Side-chain replacements in an antibody Fv against an HTH cro/C1-type domain-containing protein

The target is an HTH cro/C1-type domain-containing protein: MSERLANSLKDERARLNLTQADLATLVGVSRKTINTVENEVFVPSALLALKLAAALGKPVEAVFRVEYG

The starting Fv, with its heavy (H:) and light (L:) chains each numbered sequentially: VH: QLQLQESGPGLVKPSETLTLTCTVSGGSISDLYYYWVWIRQPPGKGLEWIGHIWFFGPTKYNPSLKSRVTVSVDTSKNQFSLKLNSVAATDTALYYCAREDQHDGSLHVKIWGQGTLVTVSS VL: QSALTQPASVSGSPGQSITISCTGTSSDIGGYKYVSWYQQHPGKAPELMIYKVSERPSGVSDRFSGSKSGNTASLTISGLQAEDEADYYCSSGRLIYPSVFGGGTKLTVL

However plausible they look, the structures and binding effects here are all computed, not measured.

1. With H: glutamine 102 to asparagine, the predicted association with the target improves, and this variant becomes the baseline. In CDR-H3, H:Gln102 hydrogen-bonds to the backbone of target Ala54. The shorter asparagine keeps that bond, adds the Ala55 backbone and rests against Gly57, so it probably fits this helix end better. Nearby, H:Asp104 trades its salt bridge to target Arg15 for main-chain hydrogen bonds to Arg15 and Gly57, and H:Trp54 picks up target Ala55.

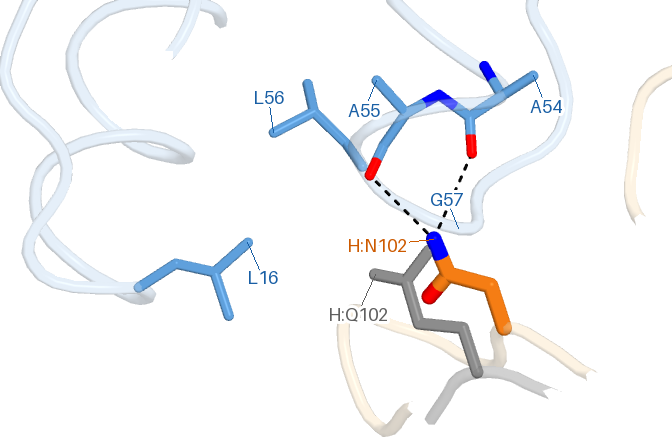
H: glutamine 102 to asparagine, old side chain gray and new one orange, with target Ala54, Ala55 and Gly57 in blue. Only one of the repeated predictions is pictured each time, with dashes for its possible hydrogen bonds; a bond that most other predictions lack is treated as absent in the text.

2. The H: phenylalanine 56 to aspartate variant is dropped, as it is predicted to bind far worse. In CDR-H2, H:Phe56 lies against target Lys51 and hydrogen-bonds to it through the backbone. Aspartate might seem a natural partner for lysine, yet it makes no lasting contact, suggesting that the lysine's hydrocarbon stem matters more than its charge. H:Asn102 also comes off target Gly57, and L:Tyr34 loses a hydrogen bond to target Arg15.

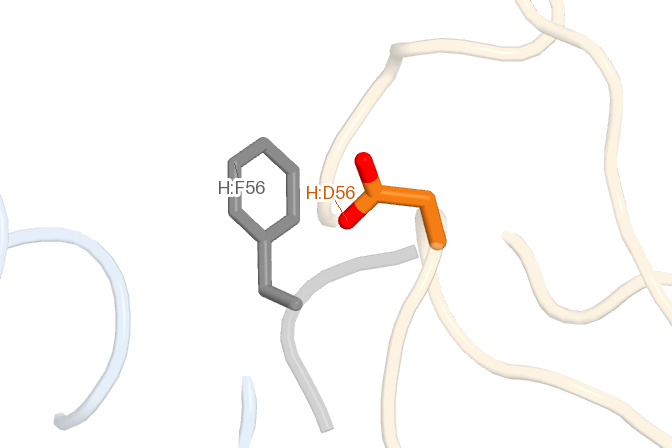
H: phenylalanine 56 to aspartate, with the earlier binder superposed on the new pose and no target residue drawn.

3. With L: tyrosine 32 to glycine, the modelled Fv grips the target about as well as before, and the baseline stands. The CDR-L1 tyrosine leans on target Leu16 and Asn17, whereas glycine has no consistent partner. Removing a whole ring at no evident cost suggests that this contact contributes little.

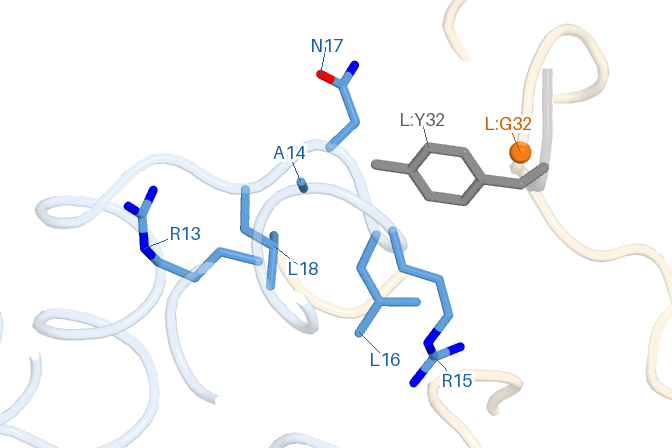
L: tyrosine 32 to glycine, beside the target stretch from Arg13 to Leu18.

4. The thing to know about H: tyrosine 33 to aspartate with H: asparagine 102 to histidine is that the pair greatly weakens the computed interaction, so neither is kept. In CDR-H1, aspartate loses the tyrosine's packing against target Ala54. Histidine still bonds to the Ala54 backbone but lets go of Ala55 and shifts from Gly57 to Leu56. H:Asp104 regains its salt bridge to target Arg15 while losing its main-chain bonds and a salt bridge to Lys58. Either replacement could be responsible.

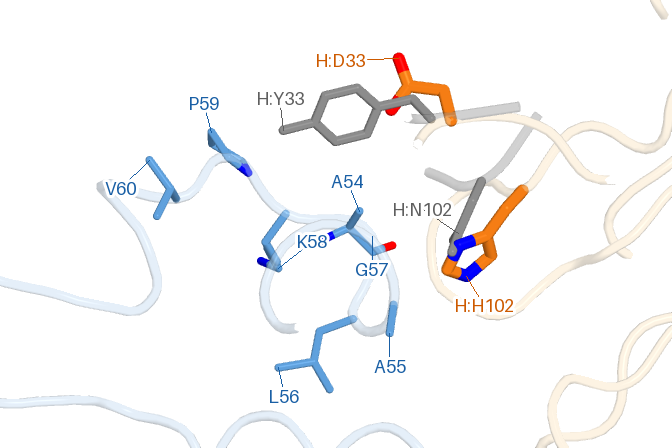
H: tyrosine 33 to aspartate and H: asparagine 102 to histidine, with target Ala54 through Val60.

5. After H: phenylalanine 56 to glutamine and H: aspartate 104 to tryptophan, predicted binding moves sharply downward, and the baseline stays. The replacements remove the ring on target Lys51 and the carboxylate paired with target Lys58, and put a bulky indole where CDR-H3 runs close to the target. The variant cannot be placed reliably, so its contacts offer no explanation.

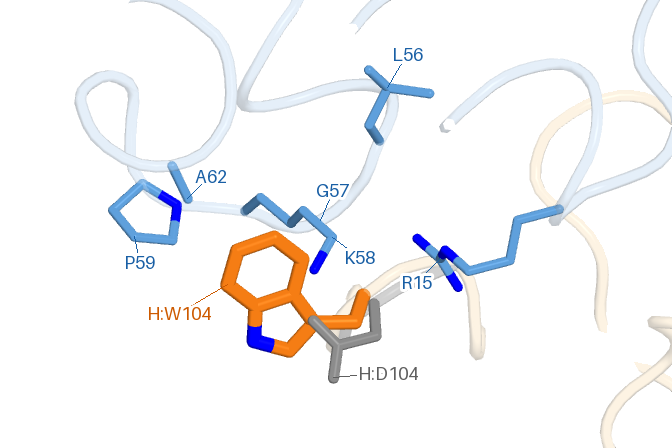
H: aspartate 104 to tryptophan, superposed on the baseline pose, near target Arg15, Gly57 and Lys58.

6. The variant with H: leucine 32 to tyrosine and L: leucine 95 to threonine is a far weaker predicted binder than the baseline and is set aside. H:Leu32, in CDR-H1, sits against target Leu50 and Ala54, while the larger tyrosine only grazes Leu47 and Ala54. In CDR-L3, threonine still meets target Leu26, though with a smaller, more polar side chain. H:Trp54 also loses target Val27. Poorer hydrophobic packing is a likely cause, but it cannot be assigned to one site.

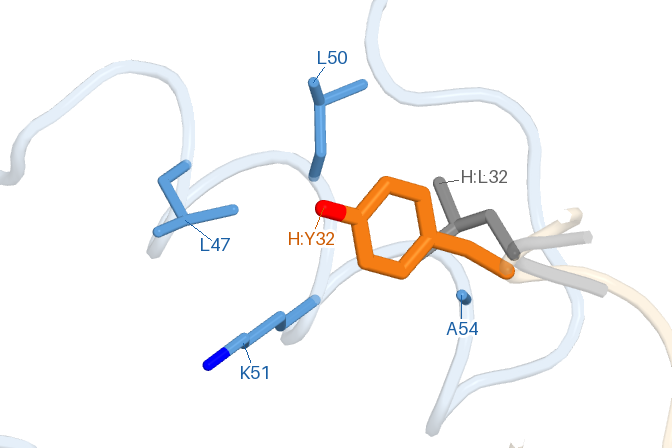
H: leucine 32 to tyrosine, with target Leu47, Leu50, Lys51 and Ala54.

7. With H: leucine 32 to isoleucine, the computed association seems to hold, and leucine stays in the baseline. Isoleucine keeps target Leu50 and Ala54 and adds Lys51, while L:Ile96 slips off target Leu18. In this setting, the helix face appears to accept another aliphatic side chain of the same size.

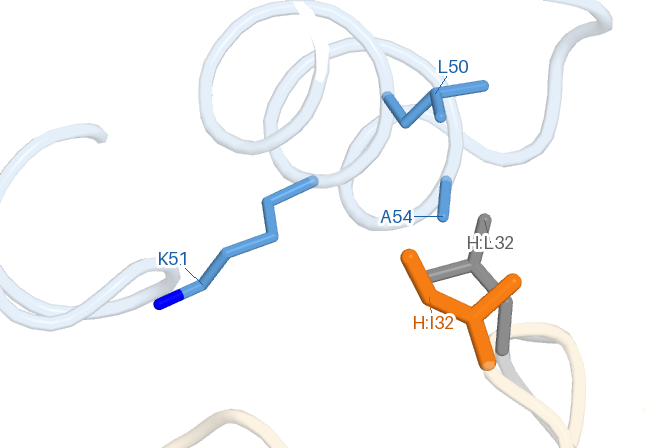
H: leucine 32 to isoleucine, with target Leu50, Lys51 and Ala54.

8. The H: lysine 60 to phenylalanine variant brings no predicted gain or loss and is not carried forward. The CDR-H2 lysine only brushes target Leu26, whereas the ring settles against Thr25 and Leu26. However, H:Trp54 loses target Ala55 and L:Ile96 loses target Leu18, which may cancel the benefit of the new packing.

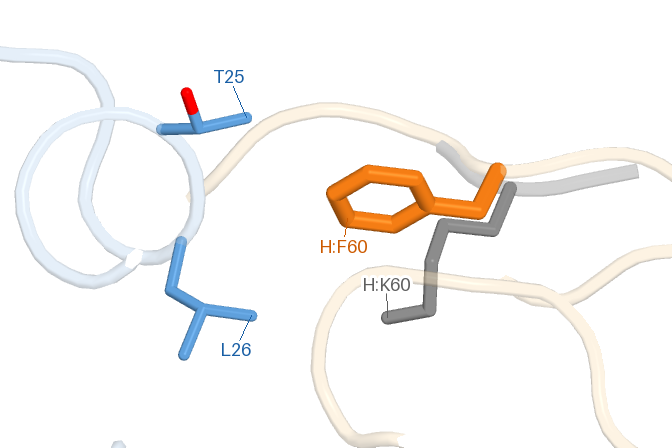
H: lysine 60 to phenylalanine, beside target Thr25 and Leu26.

9. With L: tyrosine 32 to phenylalanine and L: leucine 95 to valine, the modelled Fv grips the target less well, so both are discarded. Phenylalanine keeps target Asn17 but not Leu16, and valine still touches target Leu26. Since even glycine is tolerated in place of L:Tyr32, suspicion falls on the shorter valine, although it is never tested alone.

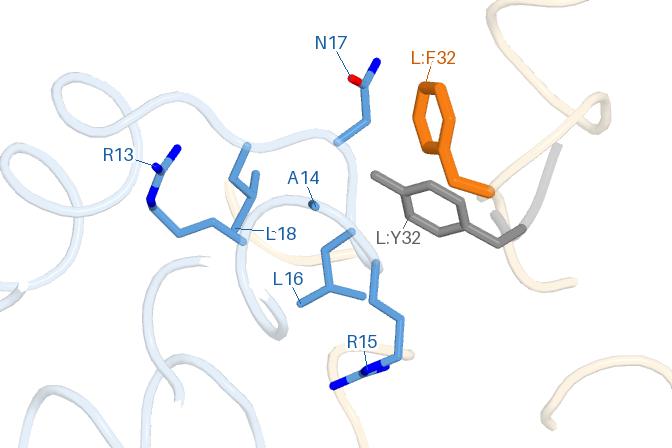
L: tyrosine 32 to phenylalanine, with target Leu16, Asn17 and their neighbours.

10. The thing to know about H: aspartate 104 to glycine is that it leaves the predicted interaction about where it was, and the baseline keeps aspartate. Glycine gives up the salt bridge to target Lys58 but preserves the main-chain hydrogen bonds to Arg15 and Gly57. This position seems to work mainly through its backbone. Salt bridges at a protein surface often add little, because water competes for both charges.

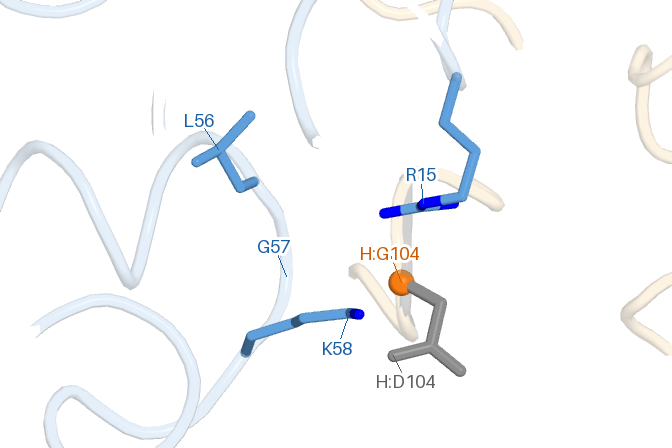
H: aspartate 104 to glycine, with target Arg15, Leu56, Gly57 and Lys58.

11. After H: asparagine 102 to glutamine and L: tyrosine 32 to asparagine, computed binding moves downward, and the baseline is unchanged. The restored glutamine bonds only to the backbone of target Ala55, and H:Asp104 swaps its main-chain bonds for the salt bridge to target Arg15. L:Asn32 leaves target Leu16 and Asn17 and scarcely reaches Arg15, while H:Leu32 loses target Leu50. This looks much like the first variant run in reverse, though the light-chain replacement may contribute.

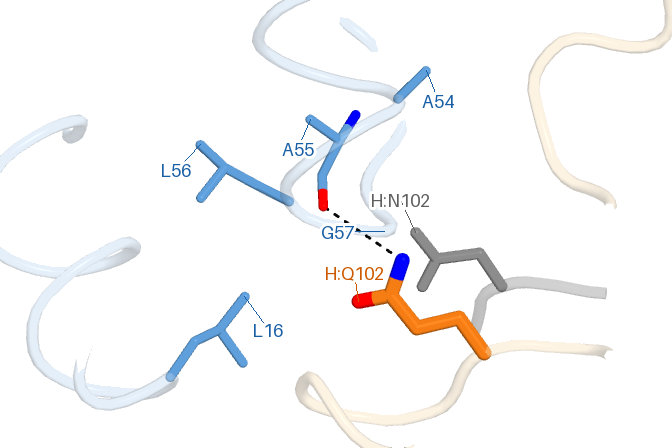
H: asparagine 102 to glutamine, with target Leu16 and Ala54 through Gly57.

12. The L: isoleucine 96 to tyrosine variant is expected to be a far weaker binder than the baseline and is dropped. In CDR-L3, isoleucine nestles among target Leu18, Asp22 and Leu26. Tyrosine meets Asp22 and Thr25 instead, leaving the leucines, probably because its long ring fits poorly where a compact aliphatic group sits. L:Leu95 picks up target Leu18 and L:Arg94 bonds to the backbone of target Leu16, but these gains do not compensate.

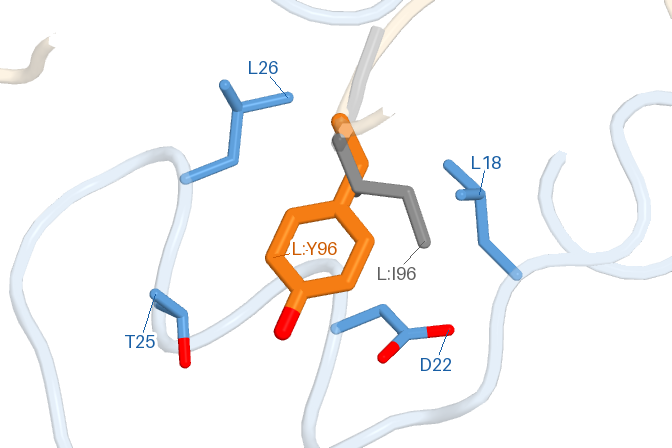
L: isoleucine 96 to tyrosine, with target Leu18, Asp22, Thr25 and Leu26.

13. With H: phenylalanine 56 to tryptophan and H: histidine 103 to glutamine, the predicted association improves, and both enter the baseline. The contacts do not explain why. Tryptophan only skims target Lys51, where phenylalanine has packing and a backbone hydrogen bond. In CDR-H3, glutamine is as marginal against target Gly57 as histidine, and H:Trp54 loses target Val27. Neither replacement can be credited separately.

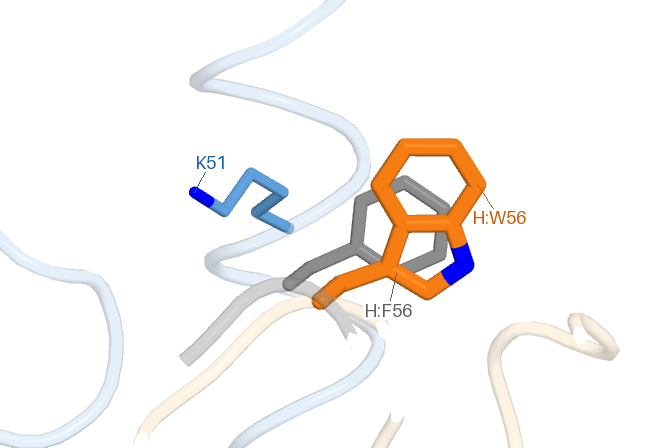
H: phenylalanine 56 to tryptophan, beside target Lys51.

14. The H: tryptophan 54 to methionine variant is a keeper: it is predicted to bind better and becomes the baseline. By now this CDR-H2 tryptophan rests only on target Ala55, and methionine makes no persistent contact, so direct packing cannot account for the gain. A slimmer, flexible side chain may leave more room for nearby H:Trp56, but that is conjecture.

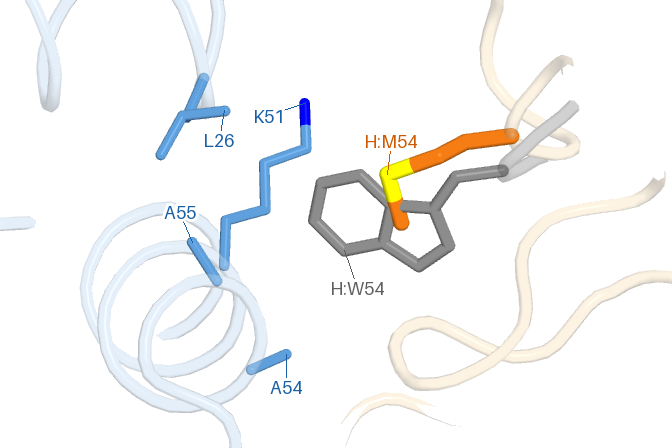
H: tryptophan 54 to methionine, with target Leu26, Lys51, Ala54 and Ala55.

15. With H: proline 58 to valine, the modelled grip on the target worsens, and proline is retained. This CDR-H2 proline has no stable target contact, and valine makes only glancing ones with target Thr25, Leu26 and Gly28. Proline restricts the backbone, so its value may lie in holding the shape of the loop.

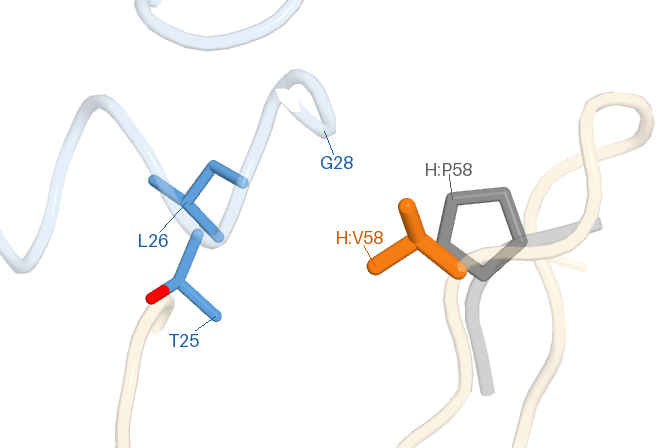
H: proline 58 to valine, near target Thr25, Leu26 and Gly28.

16. The thing to know about H: leucine 32 to isoleucine on the present baseline is that it weakens the predicted interaction, so leucine stays. Leucine now reaches target Leu50, Lys51 and Ala54. Isoleucine misses Lys51, and H:Tyr33 comes away from target Gly57. The same replacement is neutral in variant 7, which suggests that the intervening changes have made this site more sensitive to side-chain shape.

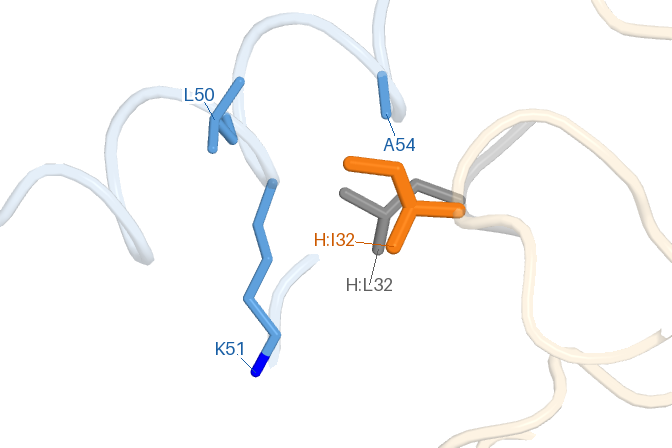
H: leucine 32 to isoleucine, alongside target Leu50, Lys51 and Ala54.

The best design is variant 14, which carries H:Met54, H:Trp56, H:Asn102 and H:Gln103 with the light chain unchanged. It is predicted to bind far better than the starting Fv, and its interface is modelled with confidence.

Its sequence: VH: QLQLQESGPGLVKPSETLTLTCTVSGGSISDLYYYWVWIRQPPGKGLEWIGHIMFWGPTKYNPSLKSRVTVSVDTSKNQFSLKLNSVAATDTALYYCAREDNQDGSLHVKIWGQGTLVTVSS VL: QSALTQPASVSGSPGQSITISCTGTSSDIGGYKYVSWYQQHPGKAPELMIYKVSERPSGVSDRFSGSKSGNTASLTISGLQAEDEADYYCSSGRLIYPSVFGGGTKLTVL

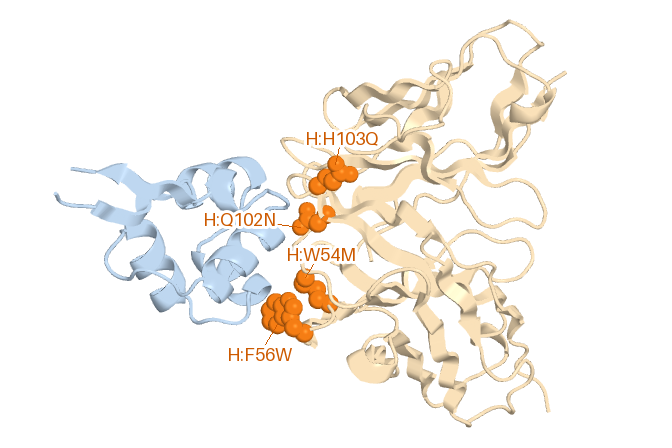
The whole final complex, with the target pale blue, the Fv pale orange and the side chains that differ from the start as orange spheres.

The predictions favor a binder that hydrogen-bonds to the target's backbone where a helix gives way to a loop, from Ala54 to Lys58. The short amide of H:Asn102 suits target Ala54 and Ala55 better than glutamine does. The main chain of H:Asp104 and H:Gly105 engages target Arg15, Gly57 and Leu56, and the aspartate's charge appears dispensable. H:Tyr33 covers the same corner and bonds to the backbone of target Lys58, while L:Tyr34 bonds to target Arg15.

Around these bonds, the predictions favor well-fitted hydrophobic side chains: H:Leu32 on target Leu50, Lys51 and Ala54, L:Ile96 among target Leu18, Asp22 and Leu26, and probably a full leucine at L:95 on target Leu26. They also favor an aromatic at H:56, where the final tryptophan lies against target Val27 and Lys51, with H:Met54 and H:Pro58 apparently helping indirectly.

They disfavor aspartate at H:56, tyrosine at L:96, valine at H:58 and, in the final setting, isoleucine at H:32. Larger rings at H:32, H:102 and H:104, aspartate at H:33 and glutamine at H:56 are also suspect, though each is seen only in a paired replacement. Adding packing at H:60 or removing it at L:32 makes little predicted difference, so a visible contact is not necessarily one that this target rewards.